Substitutions in a minibinder against an F5/8 type C domain

The target, an F5/8 type C domain-containing protein from Chlamydomonadaceae: MKDYARAENGGQIVMASCGDERFPPDNILDGKDDTFWMTTGMFPQDFIIKLENLVKISKITTLSFSIKRICVEKSEQENAASFEKVFETDLTARGDRMQTEVHQVNIKARFLRFSILSGHGEFATVNRVSVVGELEDGTPATEEF

The starting binder, 75 residues long: SDDDAGLPIPTEMEAALLLLFALIAGDARKFKRYVKRIQRQSGKSVDEIRAVFYKQIPGLTDDDRRQADAMFDAQ

Computed backbone of the complex, before any changes:
Amino acid sequence: MKDYARAENGGQIVMASCGDERFPPDNILDGKDDTFWMTTGMFPQDFIIKLENLVKISKITTLSFSIKRICVEKSEQENAASFEKVFETDLTARGDRMQTEVHQVNIKARFLRFSILSGHGEFATVNRVSVVGELEDGTPATEEF
Amino acid sequence: SDDDAGLPIPTEMEAALLLLFALIAGDARKFKRYVKRIQRQSGKSVDEIRAVFYKQIPGLTDDDRRQADAMFDAQ
């Protein structure tokens, strides 16, 4: 089991809807809690993580600031298309505390899309996304059959 | 007035991020408004708020620091 969103483990930001070069979306994948991507436009804003391979994901963790509602979607395709909802949830304002969301899941994905639907203020940050799982064997399985 | 009027007091990181947002936007009015809000809620002086900002936001360029200092000095 490892964090396949980490840049060192093959994760890449392939789209972000806004940003400033000083706080770029690649900061989400550097494994550091004190670097961040800061939104620079009106909500909603989103970004897409590409995983190196198809990953069987067991846990998604996000560290953020000032997010009010977030939606996470996945795709198993070889391109960033045909997204399906994984979860959608509200995050409370925590004062000076970063918002940590931990979601146990059982999904397969090559892409994850994170949509910040609203914030508690004019902006939000995403400091880190962790995607823990194990590699699929390179072939999508029809496990229901 | 009471800086704890039933709402959470902004954290050092939250205070720093608010000011950073205004700095990136180049919005001196918003920056001034945020400094006043933080002073009201925390009781900190402008110099104390400046120290918090630089502590929490590493990696600013010299130009960013000059811009931020100009905004703090205008308070």

The site consisted mostly of target loops carrying Phe23, Phe36, Met38 and Phe123, together with Phe65 on a strand and charged residues including Arg22, Asp96 and Arg97. The binder laid its first helix across this surface, and its fourth helix reached the target's Arg22. All structures and binding changes described here were computed, not measured. Each mutant was made from, and compared with, the best design so far, called the reference.

The first mutant, Phe21Leu, changed a ring on the binder's first helix that lay against the target's Met38, Glu122 and Phe123. After this substitution, predicted affinity was lower. Leucine still reached Met38 and Phe123 but not Glu122, and probably covered this patch less fully than the ring had.

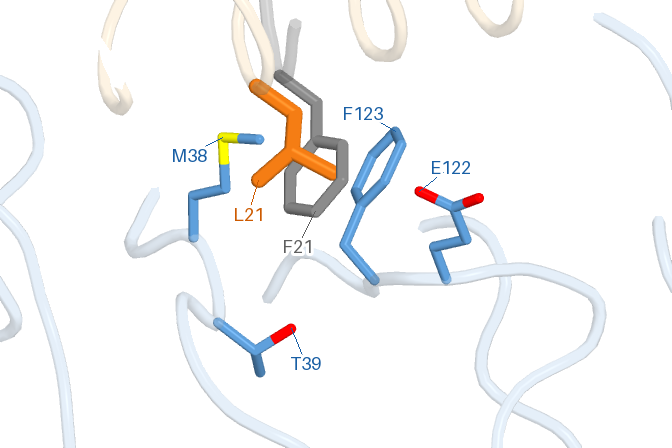
Phe21Leu beside the target's Met38, Glu122 and Phe123, with the old side chain gray, the new one orange and target residues blue. Here and below, any dashes link polar atoms that lie close in one sampled model; the text counts only contacts that most of the models share.

The binder was next changed by Ile24Asp, where isoleucine had touched the target's Asp20 and Phe23. What followed was a severe impairment of predicted binding. The mutant could not be placed on the target with confidence, so its contacts are unknown. A carboxylate would plausibly be unwelcome between an aromatic ring and another acid.

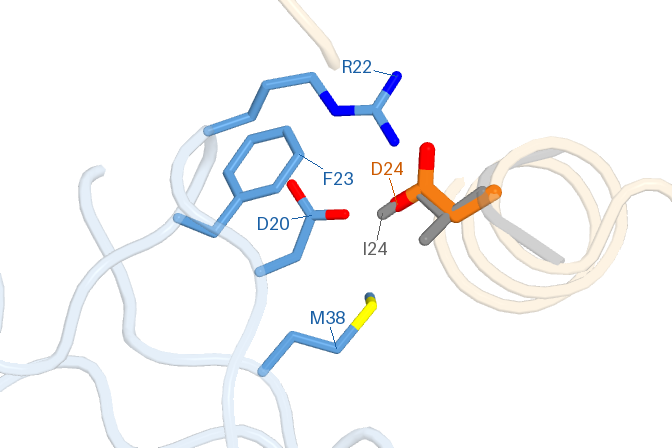
Ile24Asp laid onto the reference pose, near the target's Asp20, Arg22, Phe23 and Met38.

Ile24Glu put a longer acid in place of the same isoleucine, by the target's Asp20 and Phe23. Against the reference, it was predicted to be far weaker. Again no reliable pose emerged, suggesting that an extra methylene could not make up for the charge or the lost nonpolar surface.

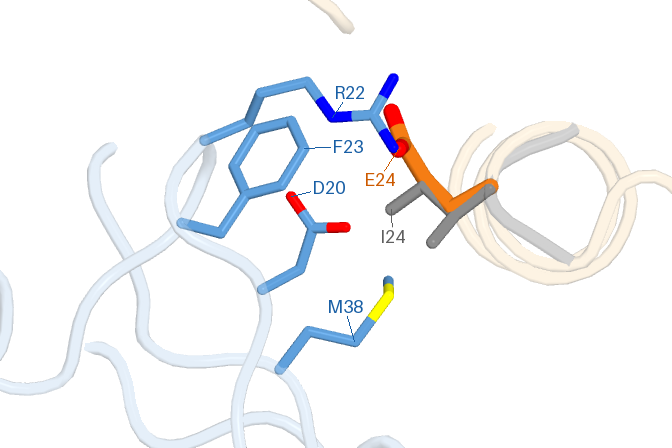
Ile24Glu laid onto the reference pose, near the target's Asp20, Arg22, Phe23 and Met38.

Leu20Val shortened a binder side chain resting on the target's Phe23, Phe36 and Met38. Judged against the reference, it conferred greatly improved binding in the model, and it was carried forward. Valine kept all three partners, while the binder's Leu18 gained the target's Phe65. The smaller group may have let the helix settle more comfortably while keeping the contact hydrophobic.

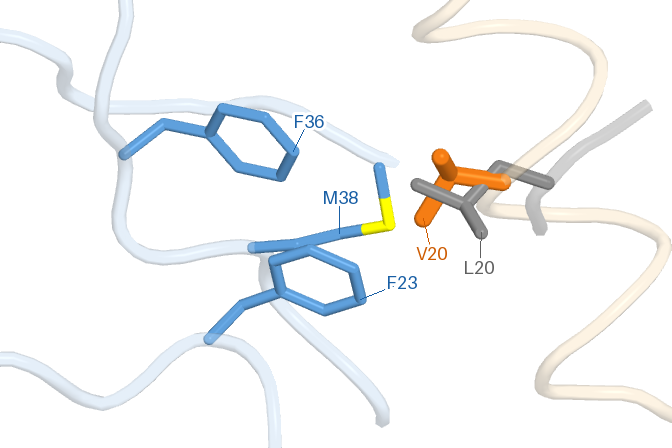
Leu20Val among the target's Phe23, Phe36 and Met38.

Met13Gln replaced a methionine that leaned on the target's Asp34 and Phe36. Afterwards, computed affinity was higher, and this mutant became the reference. Glutamine hydrogen-bonded to the backbone of the target's Asp33 and touched Met98. Further along the helix, the binder's Phe21 gained the target's Phe65 and Ala124, though Leu17 and Leu18 each gave up a contact. An amide seemed well suited to this polar margin of the site.

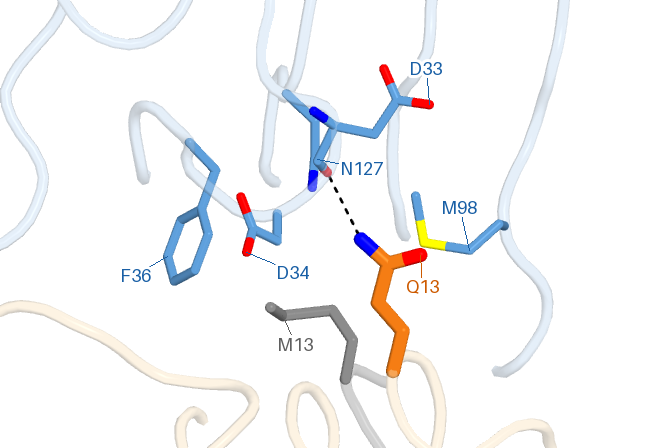
Met13Gln with the target's Asp33, Asp34, Phe36 and Met98.

Ile38Val altered a residue on the binder's second helix that had no consistent contact with the target. The predicted consequence was a large impairment. Valine made no steady contact either, but the first helix exchanged partners, with Phe21 losing the target's Phe65, Ala124 and Thr125. Perhaps isoleucine supported that helix from within the binder; the contacts alone do not explain so large an effect.

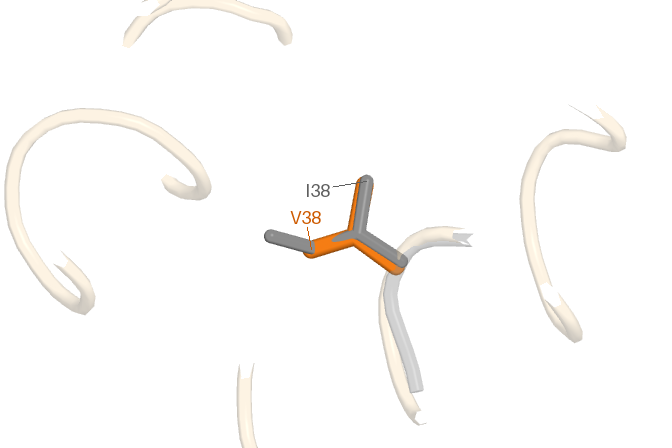
Ile38Val, with the old binder laid onto the new pose and no target residue close enough to be drawn.

Leu17Val trimmed the binder leucine that lay on the target's Phe36 and Phe65. Relative to the reference, modelled binding was weaker. Valine still touched both rings, but the binder's Leu18 lost the target's Phe65, and Ile24 lost Phe23. The trimming that helped at position 20 did not transfer, possibly because this position needs leucine's reach to fill the space between the rings.

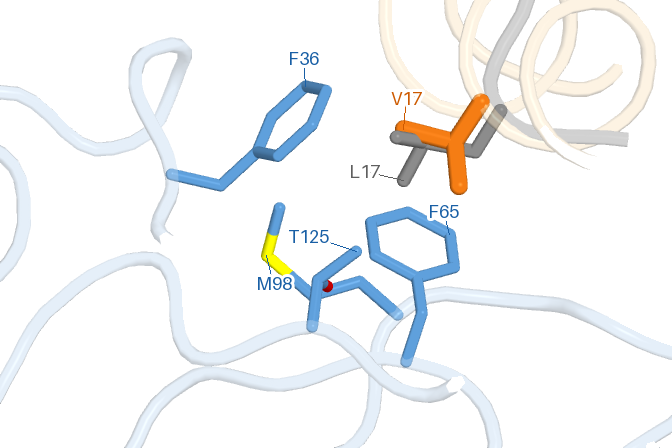
Leu17Val with the target's Phe36, Phe65, Met98 and Thr125.

Leu7Met fell in the loop preceding the binder's first helix, where leucine only grazed the target's Arg94. It conferred diminished predicted binding compared with the reference. Methionine made the same glancing contact, so nothing local accounts for the result, although the binder's Phe21 again drew away from the target's Phe65, Ala124 and Thr125.

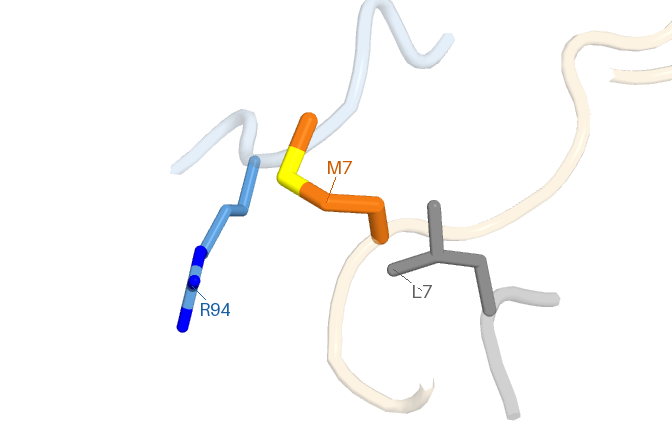
Leu7Met near the target's Arg94.

Asp64Glu lengthened the acid on the binder's fourth helix that sat against the target's Arg22 and formed a salt bridge with it. After the change, predicted affinity was much lower. Glutamate still touched the arginine, but the salt bridge was gone. Keeping the charge was not enough, presumably because the longer chain put the carboxylate in the wrong place.

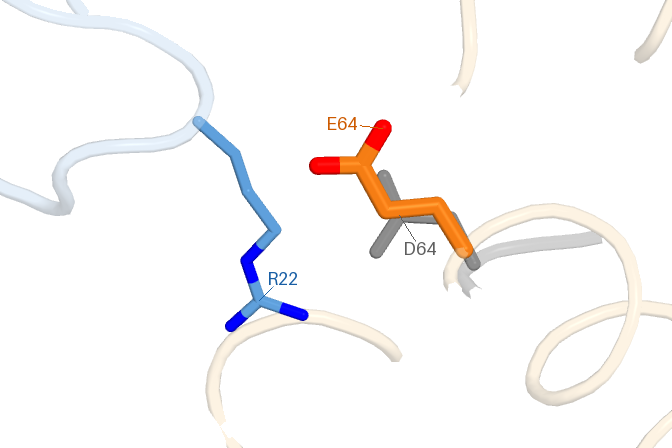
Asp64Glu at the target's Arg22, with the old binder laid onto the new pose.

Gly59Ala added a methyl group in a binder loop, where glycine had scarcely brushed the target's Arg22. What followed in the model was enhanced binding, and the substitution was kept. Alanine made a proper contact with Arg22, although the binder's Ile24 lost the target's Phe23. The methyl probably filled a small gap and may also have steadied the loop.

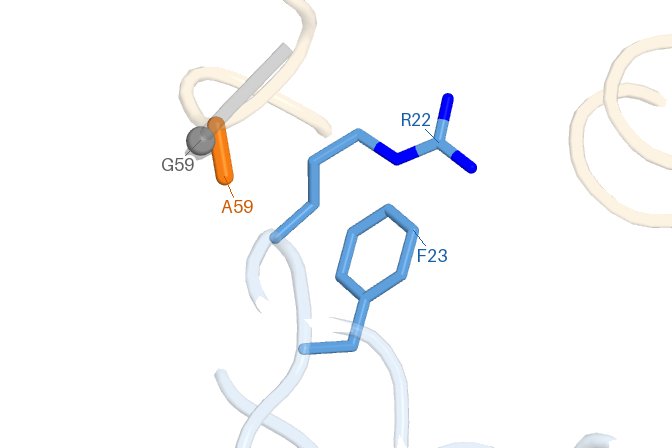
Gly59Ala beside the target's Arg22 and Phe23.

Glu14Pro removed a well-connected binder residue: the glutamate touched the target's Phe65, Arg97 and Met98, with a salt bridge to Arg97 and a hydrogen bond to the Met98 backbone. Against the reference, the mutant was computed to be weaker. The pose shifted, leaving proline against the target's Phe65, Gly95 and Asp96, and the binder's Gln13 traded its hydrogen bond to Asp33 for one to Ser66. Proline could supply neither of glutamate's polar interactions, which likely outweighed the new contacts.

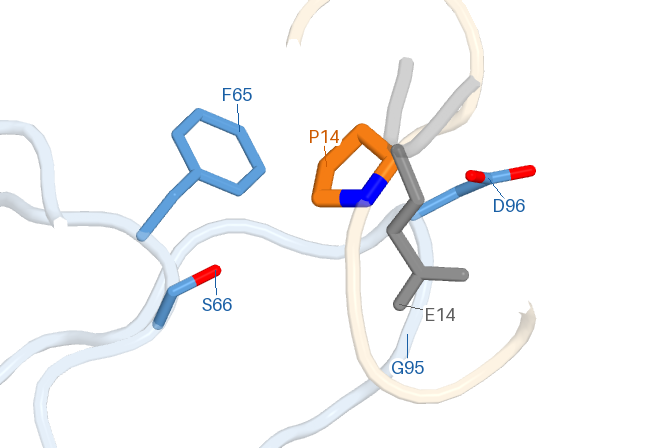
Glu14Pro near the target's Phe65, Ser66, Gly95 and Asp96, with the old binder laid onto the new pose.

Gln13Met restored the original residue, removing the glutamine that bonded to the target's Asp33 backbone and touched Met98. Judged against the reference, it diminished predicted binding. Methionine returned to the target's Asp34 and Phe36, and the binder's Phe21 lost part of its footprint. This agreed with the earlier preference for glutamine over methionine, now with Ala59 present.

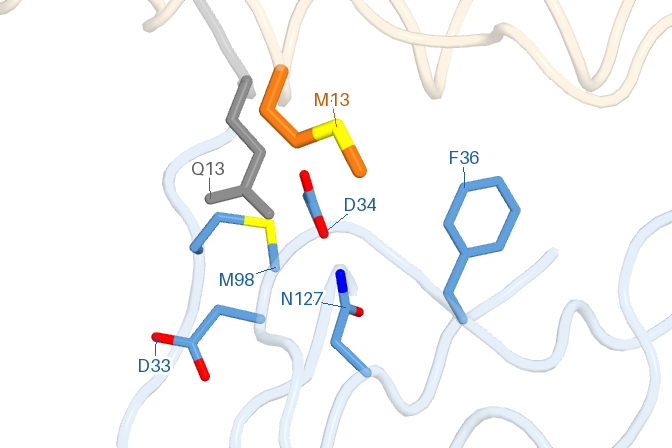
Gln13Met with the target's Asp33, Asp34, Phe36 and Met98.

Ile57Val took a methyl group from a binder loop residue that spanned the target's Phe23 and Phe36. With this substitution, modelled affinity was lower. Valine reached only Phe23, which suggests that isoleucine's extra length was needed to engage both rings.

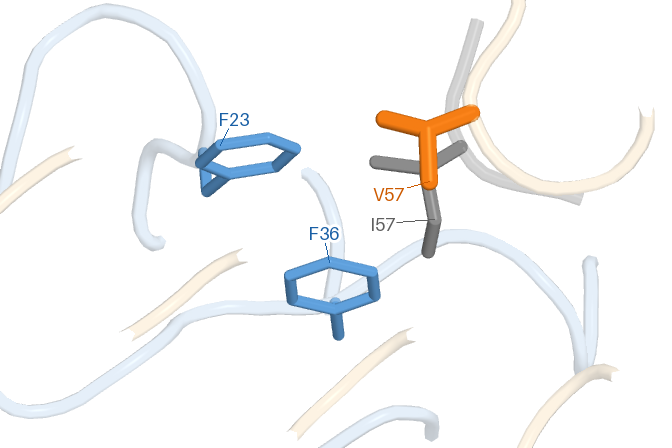
Ile57Val beside the target's Phe23 and Phe36.

The binder was then changed by Asp64Ser, at the aspartate paired with the target's Arg22. A large impairment was predicted. Serine hardly reached the arginine, and elsewhere the salt bridge from the binder's Glu14 to the target's Arg97 also disappeared. Taken with the glutamate mutant, this implied that position 64 needs both a negative charge and the proper length.

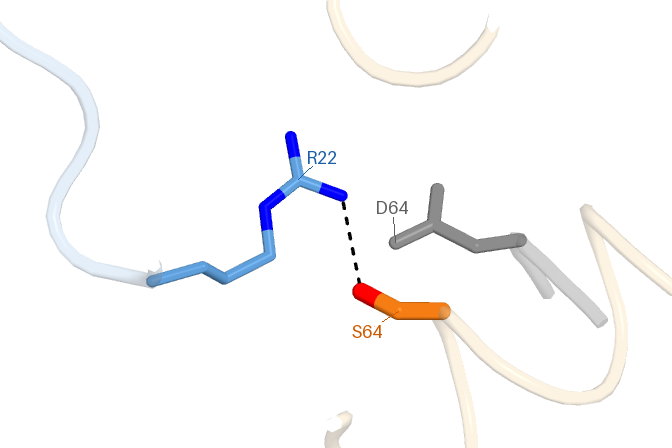
Asp64Ser at the target's Arg22.

Val20Ser put a hydroxyl where the binder's valine, in the current reference, rested on the target's Phe23. Compared with that reference, expected binding was far weaker. Serine still touched Phe23, but a small polar group is probably a poor partner for an aromatic ring. With leucine apparently too bulky, this position seemed to call for something compact yet hydrophobic.

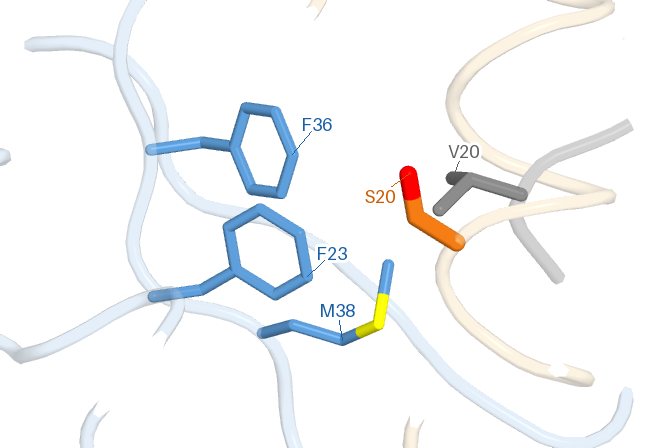
Val20Ser among the target's Phe23, Phe36 and Met38.

Phe21Asn replaced a binder ring that by now touched the target's Met38, Phe65, Ser66, Phe123, Ala124 and Thr125. It conferred greatly diminished binding in the model. Asparagine retained only Met38 and Phe123, and the binder's Ile24 and Ala25 both lost the target's Phe123. As with leucine, a smaller side chain seemed unable to fill the space, and polarity probably added to the cost.

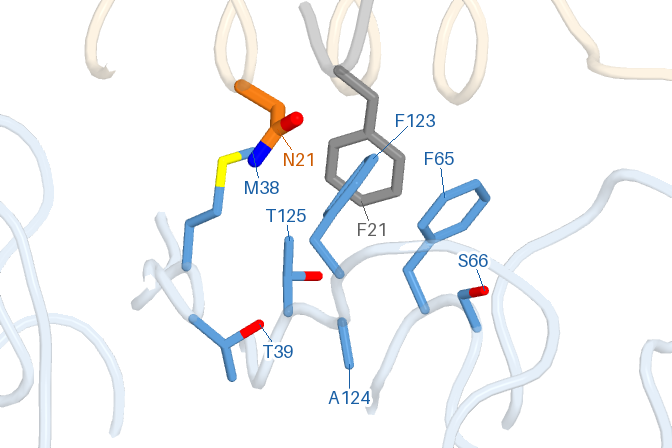
Phe21Asn with the target's Met38, Phe65, Phe123, Ala124 and Thr125.

Gln13Leu again removed the amide that bonded to the target's Asp33 backbone and lay against Met98. Afterwards, predicted affinity was about the same, and the reference stood. Leucine touched the target's Asp34 instead, while the binder's Pro8, Pro10 and Glu14 picked up contacts with Arg94 or Asp96 on the target, perhaps in compensation. The hydrogen bond was therefore dispensable, and the earlier gain may have owed as much to removing methionine. Phe21 also lost the target's Phe65, Ala124 and Thr125 here, so that rearrangement alone cannot explain the losses in other mutants.

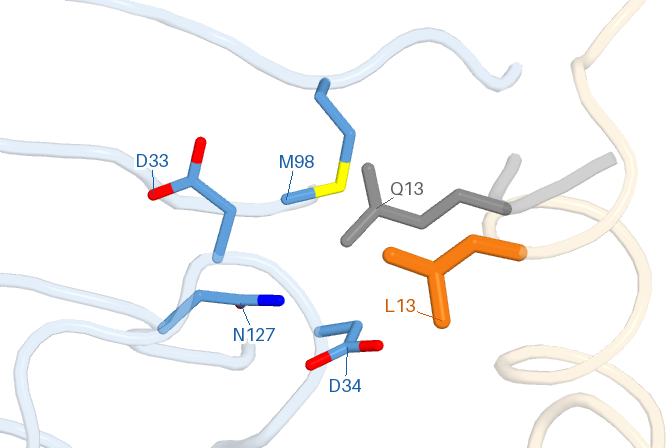
Gln13Leu with the target's Asp33, Asp34 and Met98.

Ile24Thr changed the binder isoleucine that now lay on the target's Met38 and Phe123. What followed was a severe impairment of computed binding. Threonine kept Met38 and touched Arg22, but lost Phe123. Since even an uncharged, similarly branched residue fared badly, the common problem with all three replacements was probably the loss of hydrophobic bulk.

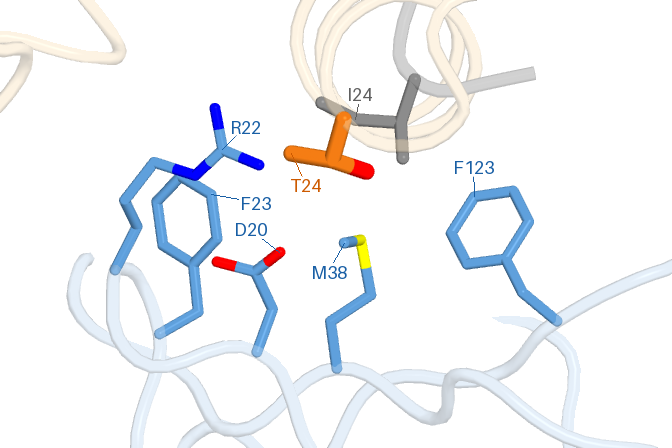
Ile24Thr with the target's Arg22, Met38 and Phe123.

Pro10Leu changed a residue just before the binder's first helix, where proline had made no lasting contact with the target. Against the reference, predicted binding was stronger, and the substitution was retained. Leucine lay against the target's Asp96, as did the binder's Pro8, although Leu18 lost that contact. The backbone of the binder's Ile9 also hydrogen-bonded to the target's Arg97. Removing the proline ring may have freed this segment to follow the target loop more closely.

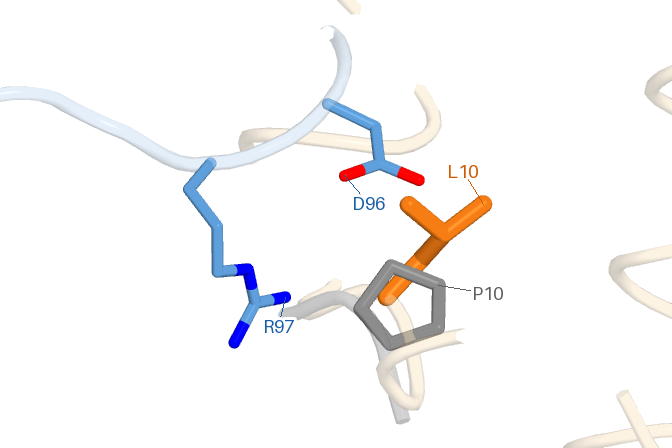
Pro10Leu beside the target's Asp96 and Arg97.

The best design overall thus carried Pro10Leu, Met13Gln, Leu20Val and Gly59Ala. It had a confidently modelled interface and was predicted to bind far better than the starting binder.

Its sequence: SDDDAGLPILTEQEAALLLVFALIAGDARKFKRYVKRIQRQSGKSVDEIRAVFYKQIPALTDDDRRQADAMFDAQ

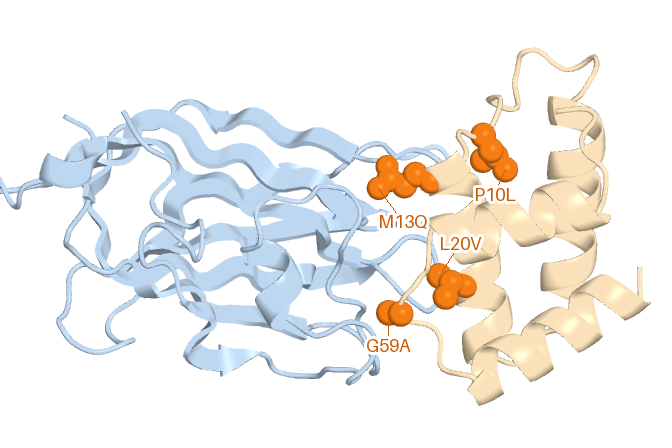
The whole final complex, with the target pale blue, the binder pale orange and the side chains that differ from the start as orange spheres.

For this target, the predictions favor a hydrophobic face with each side chain sized to its place. Binder position 21 wants a large ring, covering the target's Met38, Phe65 and residues 123 to 125. Leucine at 17 and isoleucine at 57 span pairs of target phenylalanines, isoleucine at 24 covers Met38 and Phe123, and a compact valine at 20 meets Phe23. Around that face, the predictions favor acids placed to pair with the target's arginines: glutamate at 14 for Arg97, and specifically aspartate at 64 for Arg22. At the margins, they favor leucine at 10, alanine at 59, and glutamine or leucine over methionine at 13. They argue against polar residues at 20, 21 and 24, above all acids at 24, and against proline at 14 or shortening at 17 and 57. Even the binder's Leu7 and Ile38, with little or no target contact, were better left as they were.